# Notes on a Minibinder for a Peroxidase Surface

The chemical problem here is a mixed surface. Greasy and aromatic target residues (Phe37, Leu116, Leu117, Trp122, Trp138, Val142) sit among positive charges (Arg39, Arg67, Arg99, Lys121), with one acid, Asp144, near the edge. A binder has to cover the greasy part while answering the charges around it.

The target is a glutathione peroxidase from unclassified Candidatus Cardinium, a member of a family of enzymes that reduce peroxides. The binder is a 63-residue minibinder that meets it with helix 1 and helix 3. Both the structures and the outcomes below are computed, not measured.

Target sequence: MHTNTAKDFSFTLLDGTLFKFSNQDVLVVNTASQCGFARQFNALQELHDRYHAQGFTVLGVSSQSFRKQEFDQPCEIAAAIKNKCNRVTFPITQLAAVRGKSIHPFYAWAATQVSLLGRPKWNFHKYLIGKDGRCITWFSSVTDPLAPNVIDAVEAALANQ

Starting design, the first baseline: MTLEERSEELLERMEEADAAELRSLFDEWMDVINSAGEYGPEERKDYRDVLYNILDEVEEALQ

Predicted starting complex, target first:
């Protein structure tokens, strides 16, 4: 049986261009600018800044799946994120569903790679995707992007060529 | 320990727990959230929503 990896999927970014998984480690985070956890945008940017040159990227997936805490239009999403973190340089997608009947194919695939507890339960759930497109691990909405376990996992992924 | 640190610890324990332990851990986590007086009500609500969504999925899986 052919086994899918993250490389089989793509996202449309806020600017309309396509994000595809390639030979880099990616932290995929479902975001919502009106969520109380939106303070994590600053930590996500710092994580991206720290490791991007080494082949790591944060991907923010805009989502309304949890209490519709994100705006409908890409320009509003971009503006709201800028208010939370005035310098976000990691890619941000247009709206995608992370659960339910209209779930984005990446999230449907990721759900098969983790335990029940490893699926998105709220905004700012995190999947760490390796260079080979495999799901390495996940981190919950309550885990800060700069927590020691996240840092250790990102560095381990980067060291694994 | 901060609410974030306590919540991470409890989640890690829930990943290793059996069904009986999960109920006790849910109750413990809810008590931690409700006792975190240094956090605002909106922030505590976000943590409660995480916990409730976990409970919903676990209960479905135990059908």
């Amino acid at each position: 049986m052919h086994t899918n990896t993250a490389k089989d999927f793509s996202f449309t970014l806020l600017d309309g261009t396509l994000f595809k998984f390639s030979n880099q480690d990616v932290l995929v985070v479902n975001t919502a600018s009106q969520c109380g956890f939106a303070r994590q945008f600053n930590a996500l940017q710092e994580l991206h800044d720290r490791y991007h040159a080494q082949g790591f990227t944060v991907l923010g997936v805009s989502s309304q799946s949890f209490r519709k805490q994100e705006f409908d239009q890409p320009c509003e999403i971009a503006a709201a994120i800028k208010n939370k973190c005035n310098r976000v340089t990691f890619p941000i997608t247009q709206l995608a569903a992370v659960r339910g009947k209209s779930i984005h194919p990446f999230y449907a695939w990721a759900a098969t790679q983790v335990s029940l507890l490893g699926r998105p339960k709220w905004n700012f759930h995190k999947y760490l995707i390796g260079k080979d497109g495999r799901c390495i691990t996940w981190f919950s909405s309550v885990t800060d992007p700069l927590a020691p376990n996240v840092i250790d996992a990102v560095e381990a992924a980067l060291a694994n060529q | 320990m901060t609410l974030e640190e306590r919540s991470e610890e409890l989640l890690e324990r829930m990943e290793e727990a059996d069904a009986a332990e999960l109920r006790s851990l849910f109750d413990e986590w809810m008590d931690v959230i409700n006792s975190a007086g240094e956090y605002g009500p909106e922030e505590r609500k976000d943590y409660r929503d995480v916990l409730y969504n976990i409970l919903d999925e676990v209960e479905e899986a135990l059908q």

## Helix 1 and helix 3 beside the two tryptophans

Round 1 makes two substitutions in helix 1: tyrosine in place of Ser7 and tryptophan in place of Glu15. The pair is predicted to impair binding, so the baseline stays. Ser7 had touched the target's Val142, and Glu15 its Trp138. Neither new side chain is placed reliably in the model, perhaps because both are much bulkier than what they replace. The two effects can't be separated.

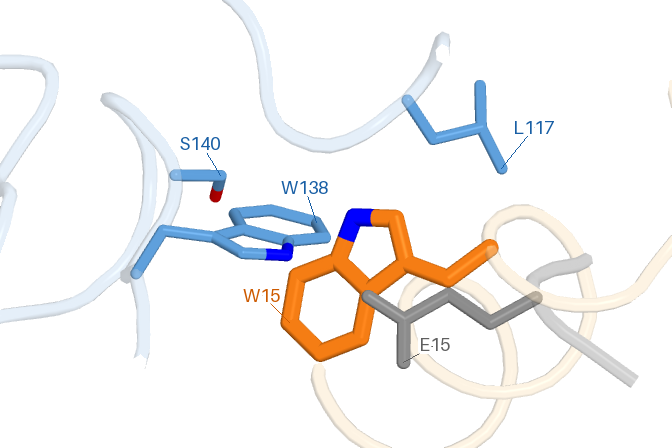
Tryptophan in place of Glu15, laid onto the earlier design's pose, with the old side chain gray, the new one orange and the target's Leu117, Trp138 and Ser140 blue. In every panel, a dashed line is a polar contact in that particular model; the discussion ignores those that don't recur across predictions.

Round 2 tests glutamate in place of Asp49, in helix 3. This is predicted to improve binding by a large margin, and it becomes the new baseline. Asp49 had a salt bridge with the target's Arg67 and lay against Trp122. Glu49 keeps both and also rests along Arg67, while the binder's Asn53 gains a hydrogen bond to Arg99. The likely reason is length: the same negative charge on a longer side chain can cover more of the arginine.

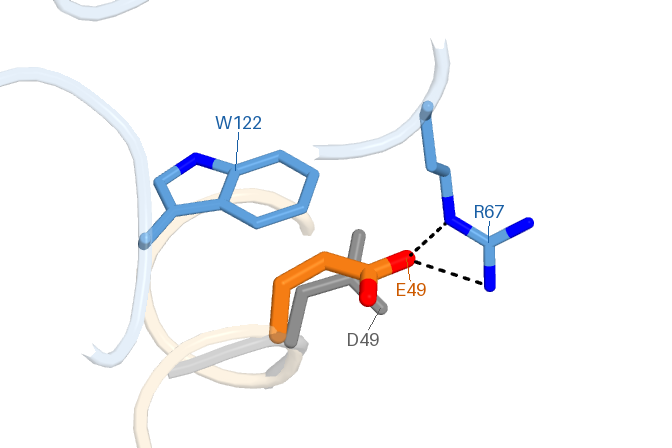
Glutamate in place of Asp49, with the target's Arg67 and Trp122.

## The middle of helix 3, near Phe37 and Val142

Round 3 places glutamine in place of Tyr47. The variant is predicted to bind far more weakly and is dropped. Tyr47 had sat against the target's Phe37 and Val142; in the new model the binder adopts a different pose, and Gln47 meets Leu117 and Lys121 instead. A polar, non-aromatic side chain is probably a poor partner for that greasy pair.

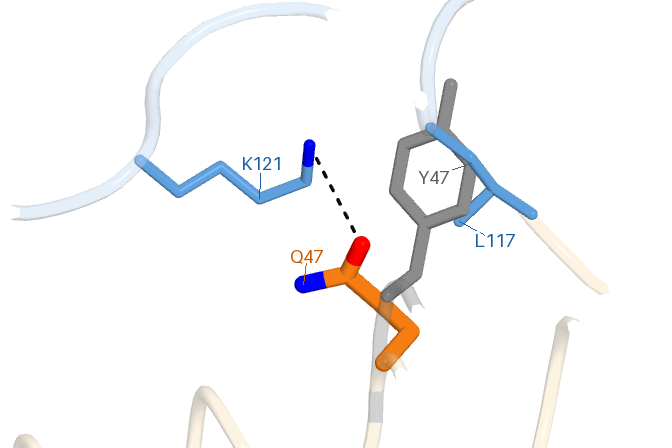
Glutamine in place of Tyr47, with the old binder laid onto the new pose and the target's Leu117 and Lys121 drawn.

Round 4 substitutes methionine in place of Val50, one helix position from Asp49's replacement. The modelled interaction gets much weaker, and the baseline holds. Met50 keeps Val50's contacts with the target's Trp122 and Val142 and adds Lys121. Meanwhile, Asn53 loses its hydrogen bond to Arg99 and its contact with Lys121, and Ile54 loses Leu117. The longer side chain may be crowding its neighbors out of place.

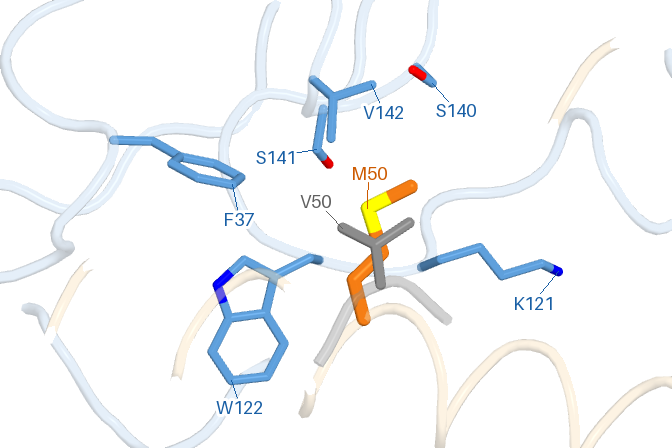
Methionine in place of Val50, with the target's Phe37, Lys121, Trp122, Ser140, Ser141 and Val142.

## Charged positions around the aromatic center

Round 5 combines glutamine in place of Glu4 with arginine in place of Glu57. Together they underperform in silico by a wide margin, and neither is kept. Glu4 had a hydrogen bond to the backbone of the target's Asp144, despite the like charge nearby. Glu57 had a salt bridge with Lys121 and lay against Leu116. Neither replacement is placed reliably. Arginine would bring positive charge toward Lys121, a plausible source of trouble, but the pair can't be untangled.

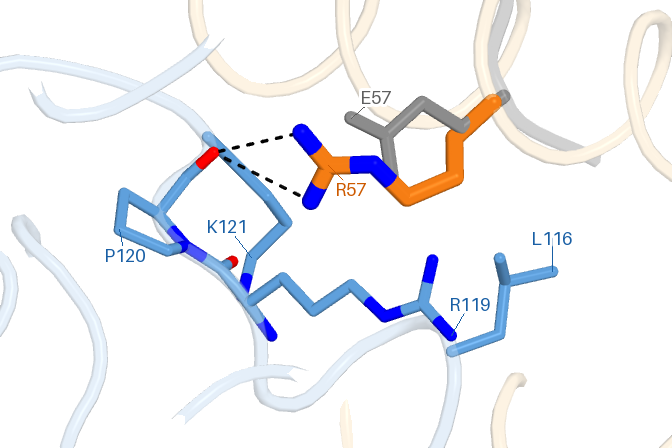
Arginine in place of Glu57, with the target's Leu116, Arg119, Pro120 and Lys121.

Round 6 pairs methionine in place of Glu8 with isoleucine in place of Glu49. The double variant is predicted to impair binding severely; the baseline is unchanged. Met8 still touches the target's Thr143 and adds Ala147. Ile49 still lies against Arg67 and Trp122 but has no charge with which to keep the salt bridge to Arg67, and Asn53 loses Arg99. The missing charge is a reasonable suspect, though Met8 may share the blame.

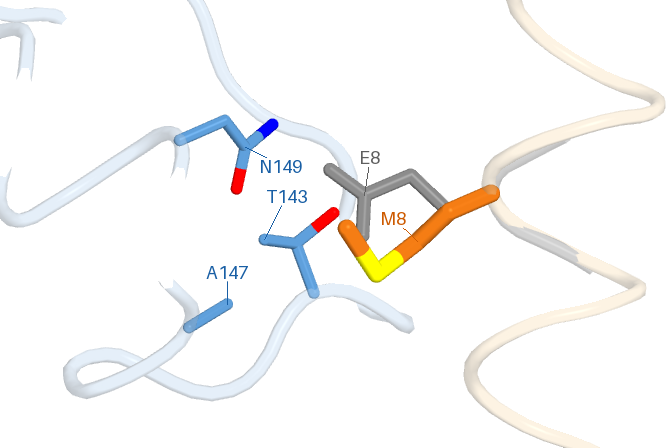
Methionine in place of Glu8, with the target's Thr143, Ala147 and Asn149.

Round 7 returns to helix 3 with valine in place of Tyr47. It is predicted to bind far more weakly than the baseline, which stands. Valine is greasy, yet it is not placed reliably where Tyr47 had met the target's Phe37 and Val142. Greasiness alone seems not to be enough; valine is smaller and lacks the ring.

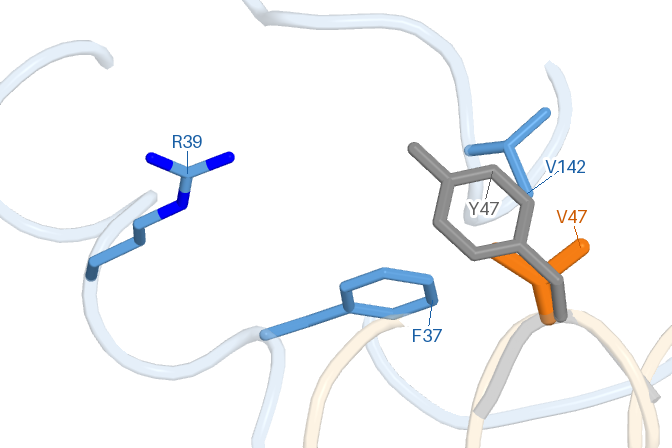
Valine in place of Tyr47, with the target's Phe37, Arg39 and Val142.

Round 8 joins tryptophan in place of Glu43 to phenylalanine in place of Val58. The result is a much weaker modelled interaction, and both are discarded. Trp43 still rests on the target's Arg39 but gives up Glu43's salt bridge. Phe58 gains Leu116 and Leu117, where Val58 had made almost no contact. Elsewhere, Glu15 loses Trp138 and Asn53 loses Arg99. Extra greasy contact evidently doesn't make up for the losses, whichever substitution causes them.

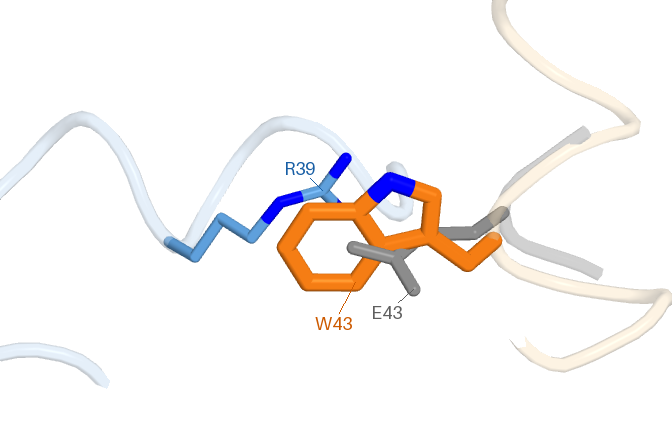
Tryptophan in place of Glu43, with the target's Arg39.

## Trp138, Leu116 and Lys121

Round 9 puts lysine in place of Leu11, in helix 1. Binding is predicted to be far weaker, so Leu11 remains. Lys11 still touches the target's Trp138 and adds Ser140, but Glu43 no longer rests on Arg39 and Asn53 loses its hydrogen bond to Arg99. A charged side chain is probably less at home than leucine against the broad face of a tryptophan.

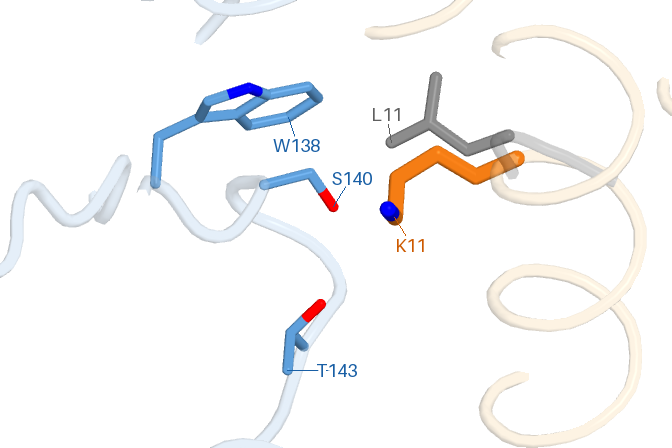
Lysine in place of Leu11, with the target's Trp138, Ser140 and Thr143.

Round 10 uses isoleucine in place of Glu57 and arginine in place of Ala61, near the end of helix 3. The pair underperforms the baseline in silico, and is not kept. Ile57 holds the contacts with the target's Leu116 and Lys121 but loses the salt bridge to Lys121, which may matter more than the contacts Arg61 gains on Leu116 and Asn53 gains on Phe66.

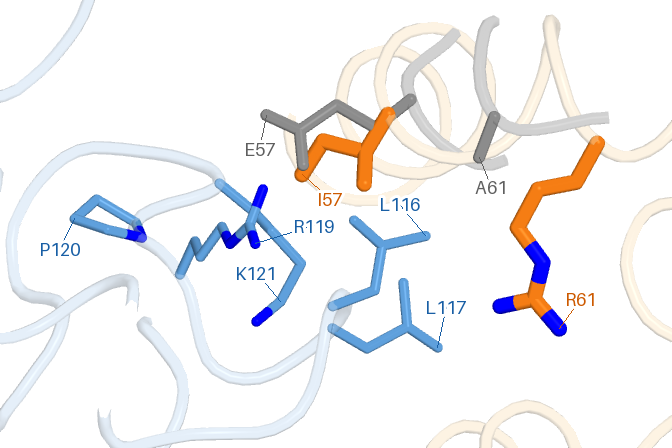
Isoleucine in place of Glu57 and arginine in place of Ala61, with the target's Leu116, Leu117, Arg119, Pro120 and Lys121.

Round 11 tries tyrosine in place of Glu15. It is predicted to impair binding, and Glu15 stays. Both side chains lie against the target's Leu117 and Trp138, so the contacts do not explain the result.

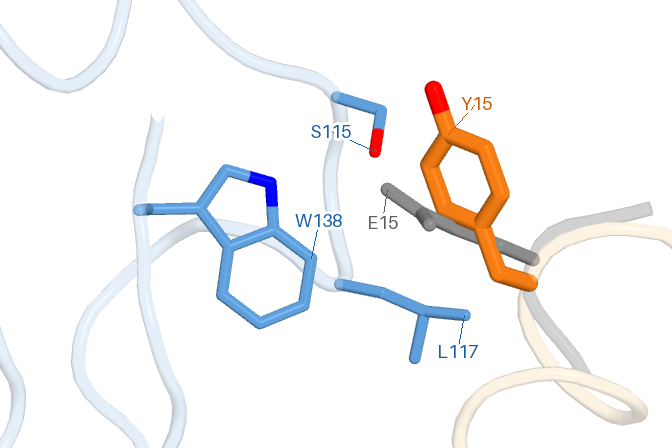
Tyrosine in place of Glu15, with the target's Ser115, Leu117 and Trp138.

Round 12 sets lysine in place of Glu57, again with arginine in place of Ala61. This pair is predicted to bind far more weakly, and the baseline carries on. Neither new side chain is placed reliably. With Arg61 common to both rounds, lysine at 57 falls further below the baseline than isoleucine did, as expected if positive charge is unwelcome beside the target's Lys121.

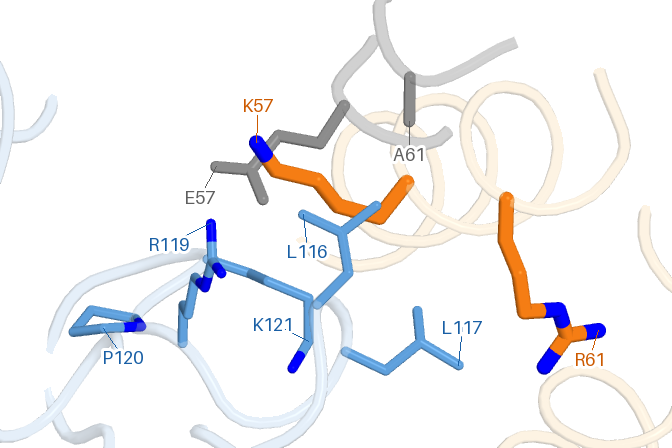
Lysine in place of Glu57 and arginine in place of Ala61, with the target's Leu116, Leu117, Arg119, Pro120 and Lys121.

## Helix 3, the loop before it, and Thr143

Round 13 brings in phenylalanine in place of Tyr47 and aspartate in place of Glu57. The double variant outperforms the baseline in silico and replaces it. Phe47 keeps the contacts with the target's Phe37 and Val142. Asp57 keeps Leu116 and the salt bridge to Lys121, though it no longer rests along that lysine. Both swaps preserve the main character of the old side chain, aromatic or acidic, but the gain can't be assigned to either.

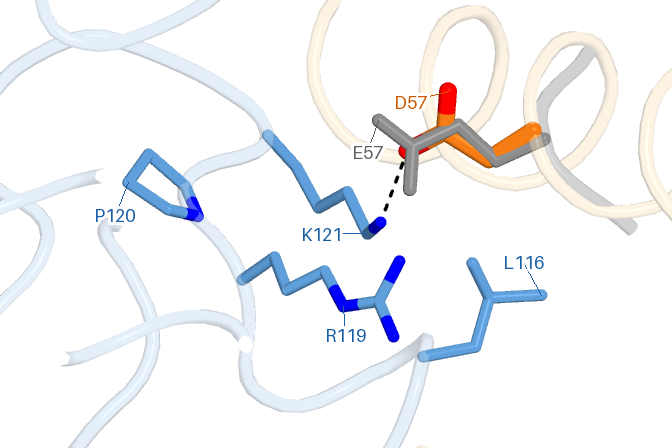
Aspartate in place of Glu57, with the target's Leu116, Arg119, Pro120 and Lys121.

Round 14 moves to the loop before helix 3, with aspartate in place of Glu38. It is predicted to improve binding and becomes the baseline. Neither residue has a steady contact with the target, so the interface offers no explanation.

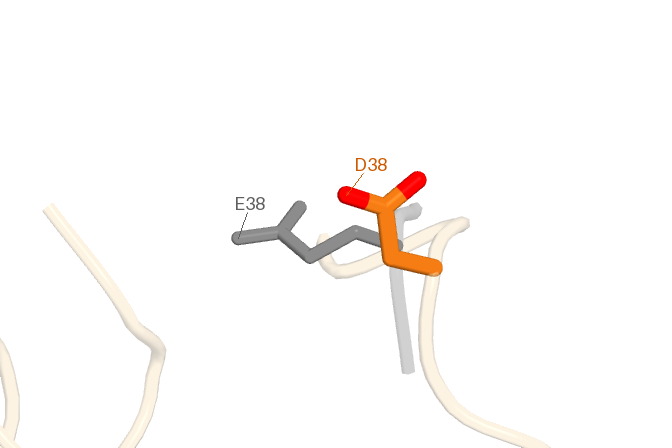
Aspartate in place of Glu38, with no target residue close enough to be drawn.

Round 15 couples glutamine in place of Glu8 with serine in place of Phe47. The modelled interaction becomes far weaker, and the baseline is retained. Gln8 keeps the hydrogen bond to the target's Thr143 but rests on it less. Ser47 has only slight contact with Phe37 and Val142, consistent with its being small and polar. Asn53 also loses Arg99. The two substitutions remain entangled.

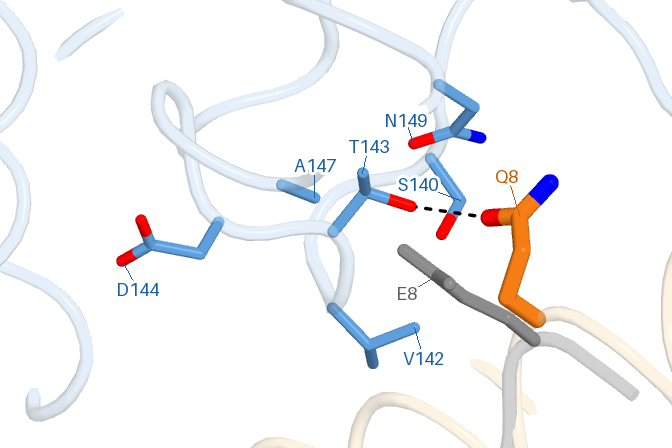
Glutamine in place of Glu8, with the target's Ser140, Val142, Thr143, Asp144, Ala147 and Asn149.

Round 16 puts aspartate in place of Glu49, reversing round 2 in the newer background. It is predicted to impair binding by a large margin, so Glu49 stays. Asp49 retains the salt bridge to the target's Arg67 and the contact with Trp122; the listed loss is Asn53's hydrogen bond to Arg99. The shorter acid may simply fit this spot less well.

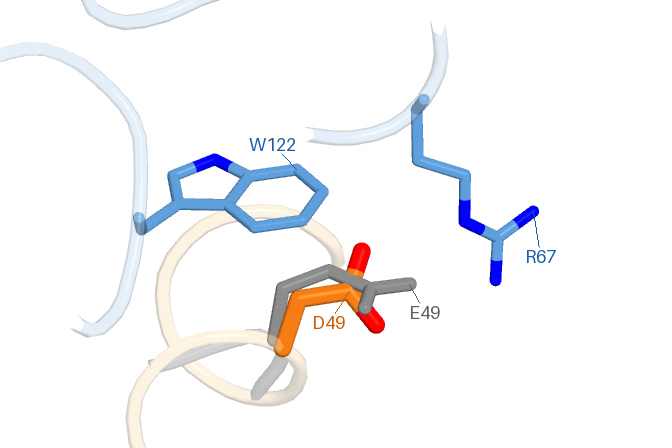
Aspartate in place of Glu49, with the target's Arg67 and Trp122.

## The final design

The best design overall is the round 14 baseline, carrying Asp38, Phe47, Glu49 and Asp57. It is predicted to bind far more tightly than the start.

Final sequence: MTLEERSEELLERMEEADAAELRSLFDEWMDVINSAGDYGPEERKDFREVLYNILDDVEEALQ

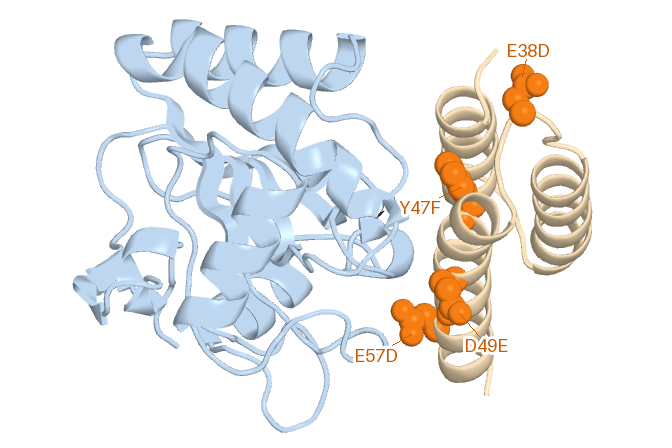
The whole final complex, with the target pale blue, the binder pale orange and the side chains that differ from the start as orange spheres.

## What this target wants from a binder

The predictions favor an aromatic side chain at position 47, against the target's Phe37 and Val142: glutamine and valine fail there alone, and serine fails in a pair. Phenylalanine is favored only alongside Asp57, so its edge over tyrosine is unproven.

Position 49 wants an acid facing Arg67, and glutamate is favored over aspartate in two backgrounds. Position 57 appears to want an acid near Lys121; positive replacements do badly, though always in pairs. Compact, greasy Val50 and Leu11 suit Trp122 and Trp138 better than the methionine and lysine tried. Glu15 is best left alone, for reasons the contacts don't show.

Asn53's hydrogen bond to Arg99 disappears in many of the weaker variants, so it is worth watching, though it may be a symptom rather than a cause. The main things to avoid are positive charge near Lys121, small or polar side chains against Phe37, and the assumption that more contact means tighter predicted binding.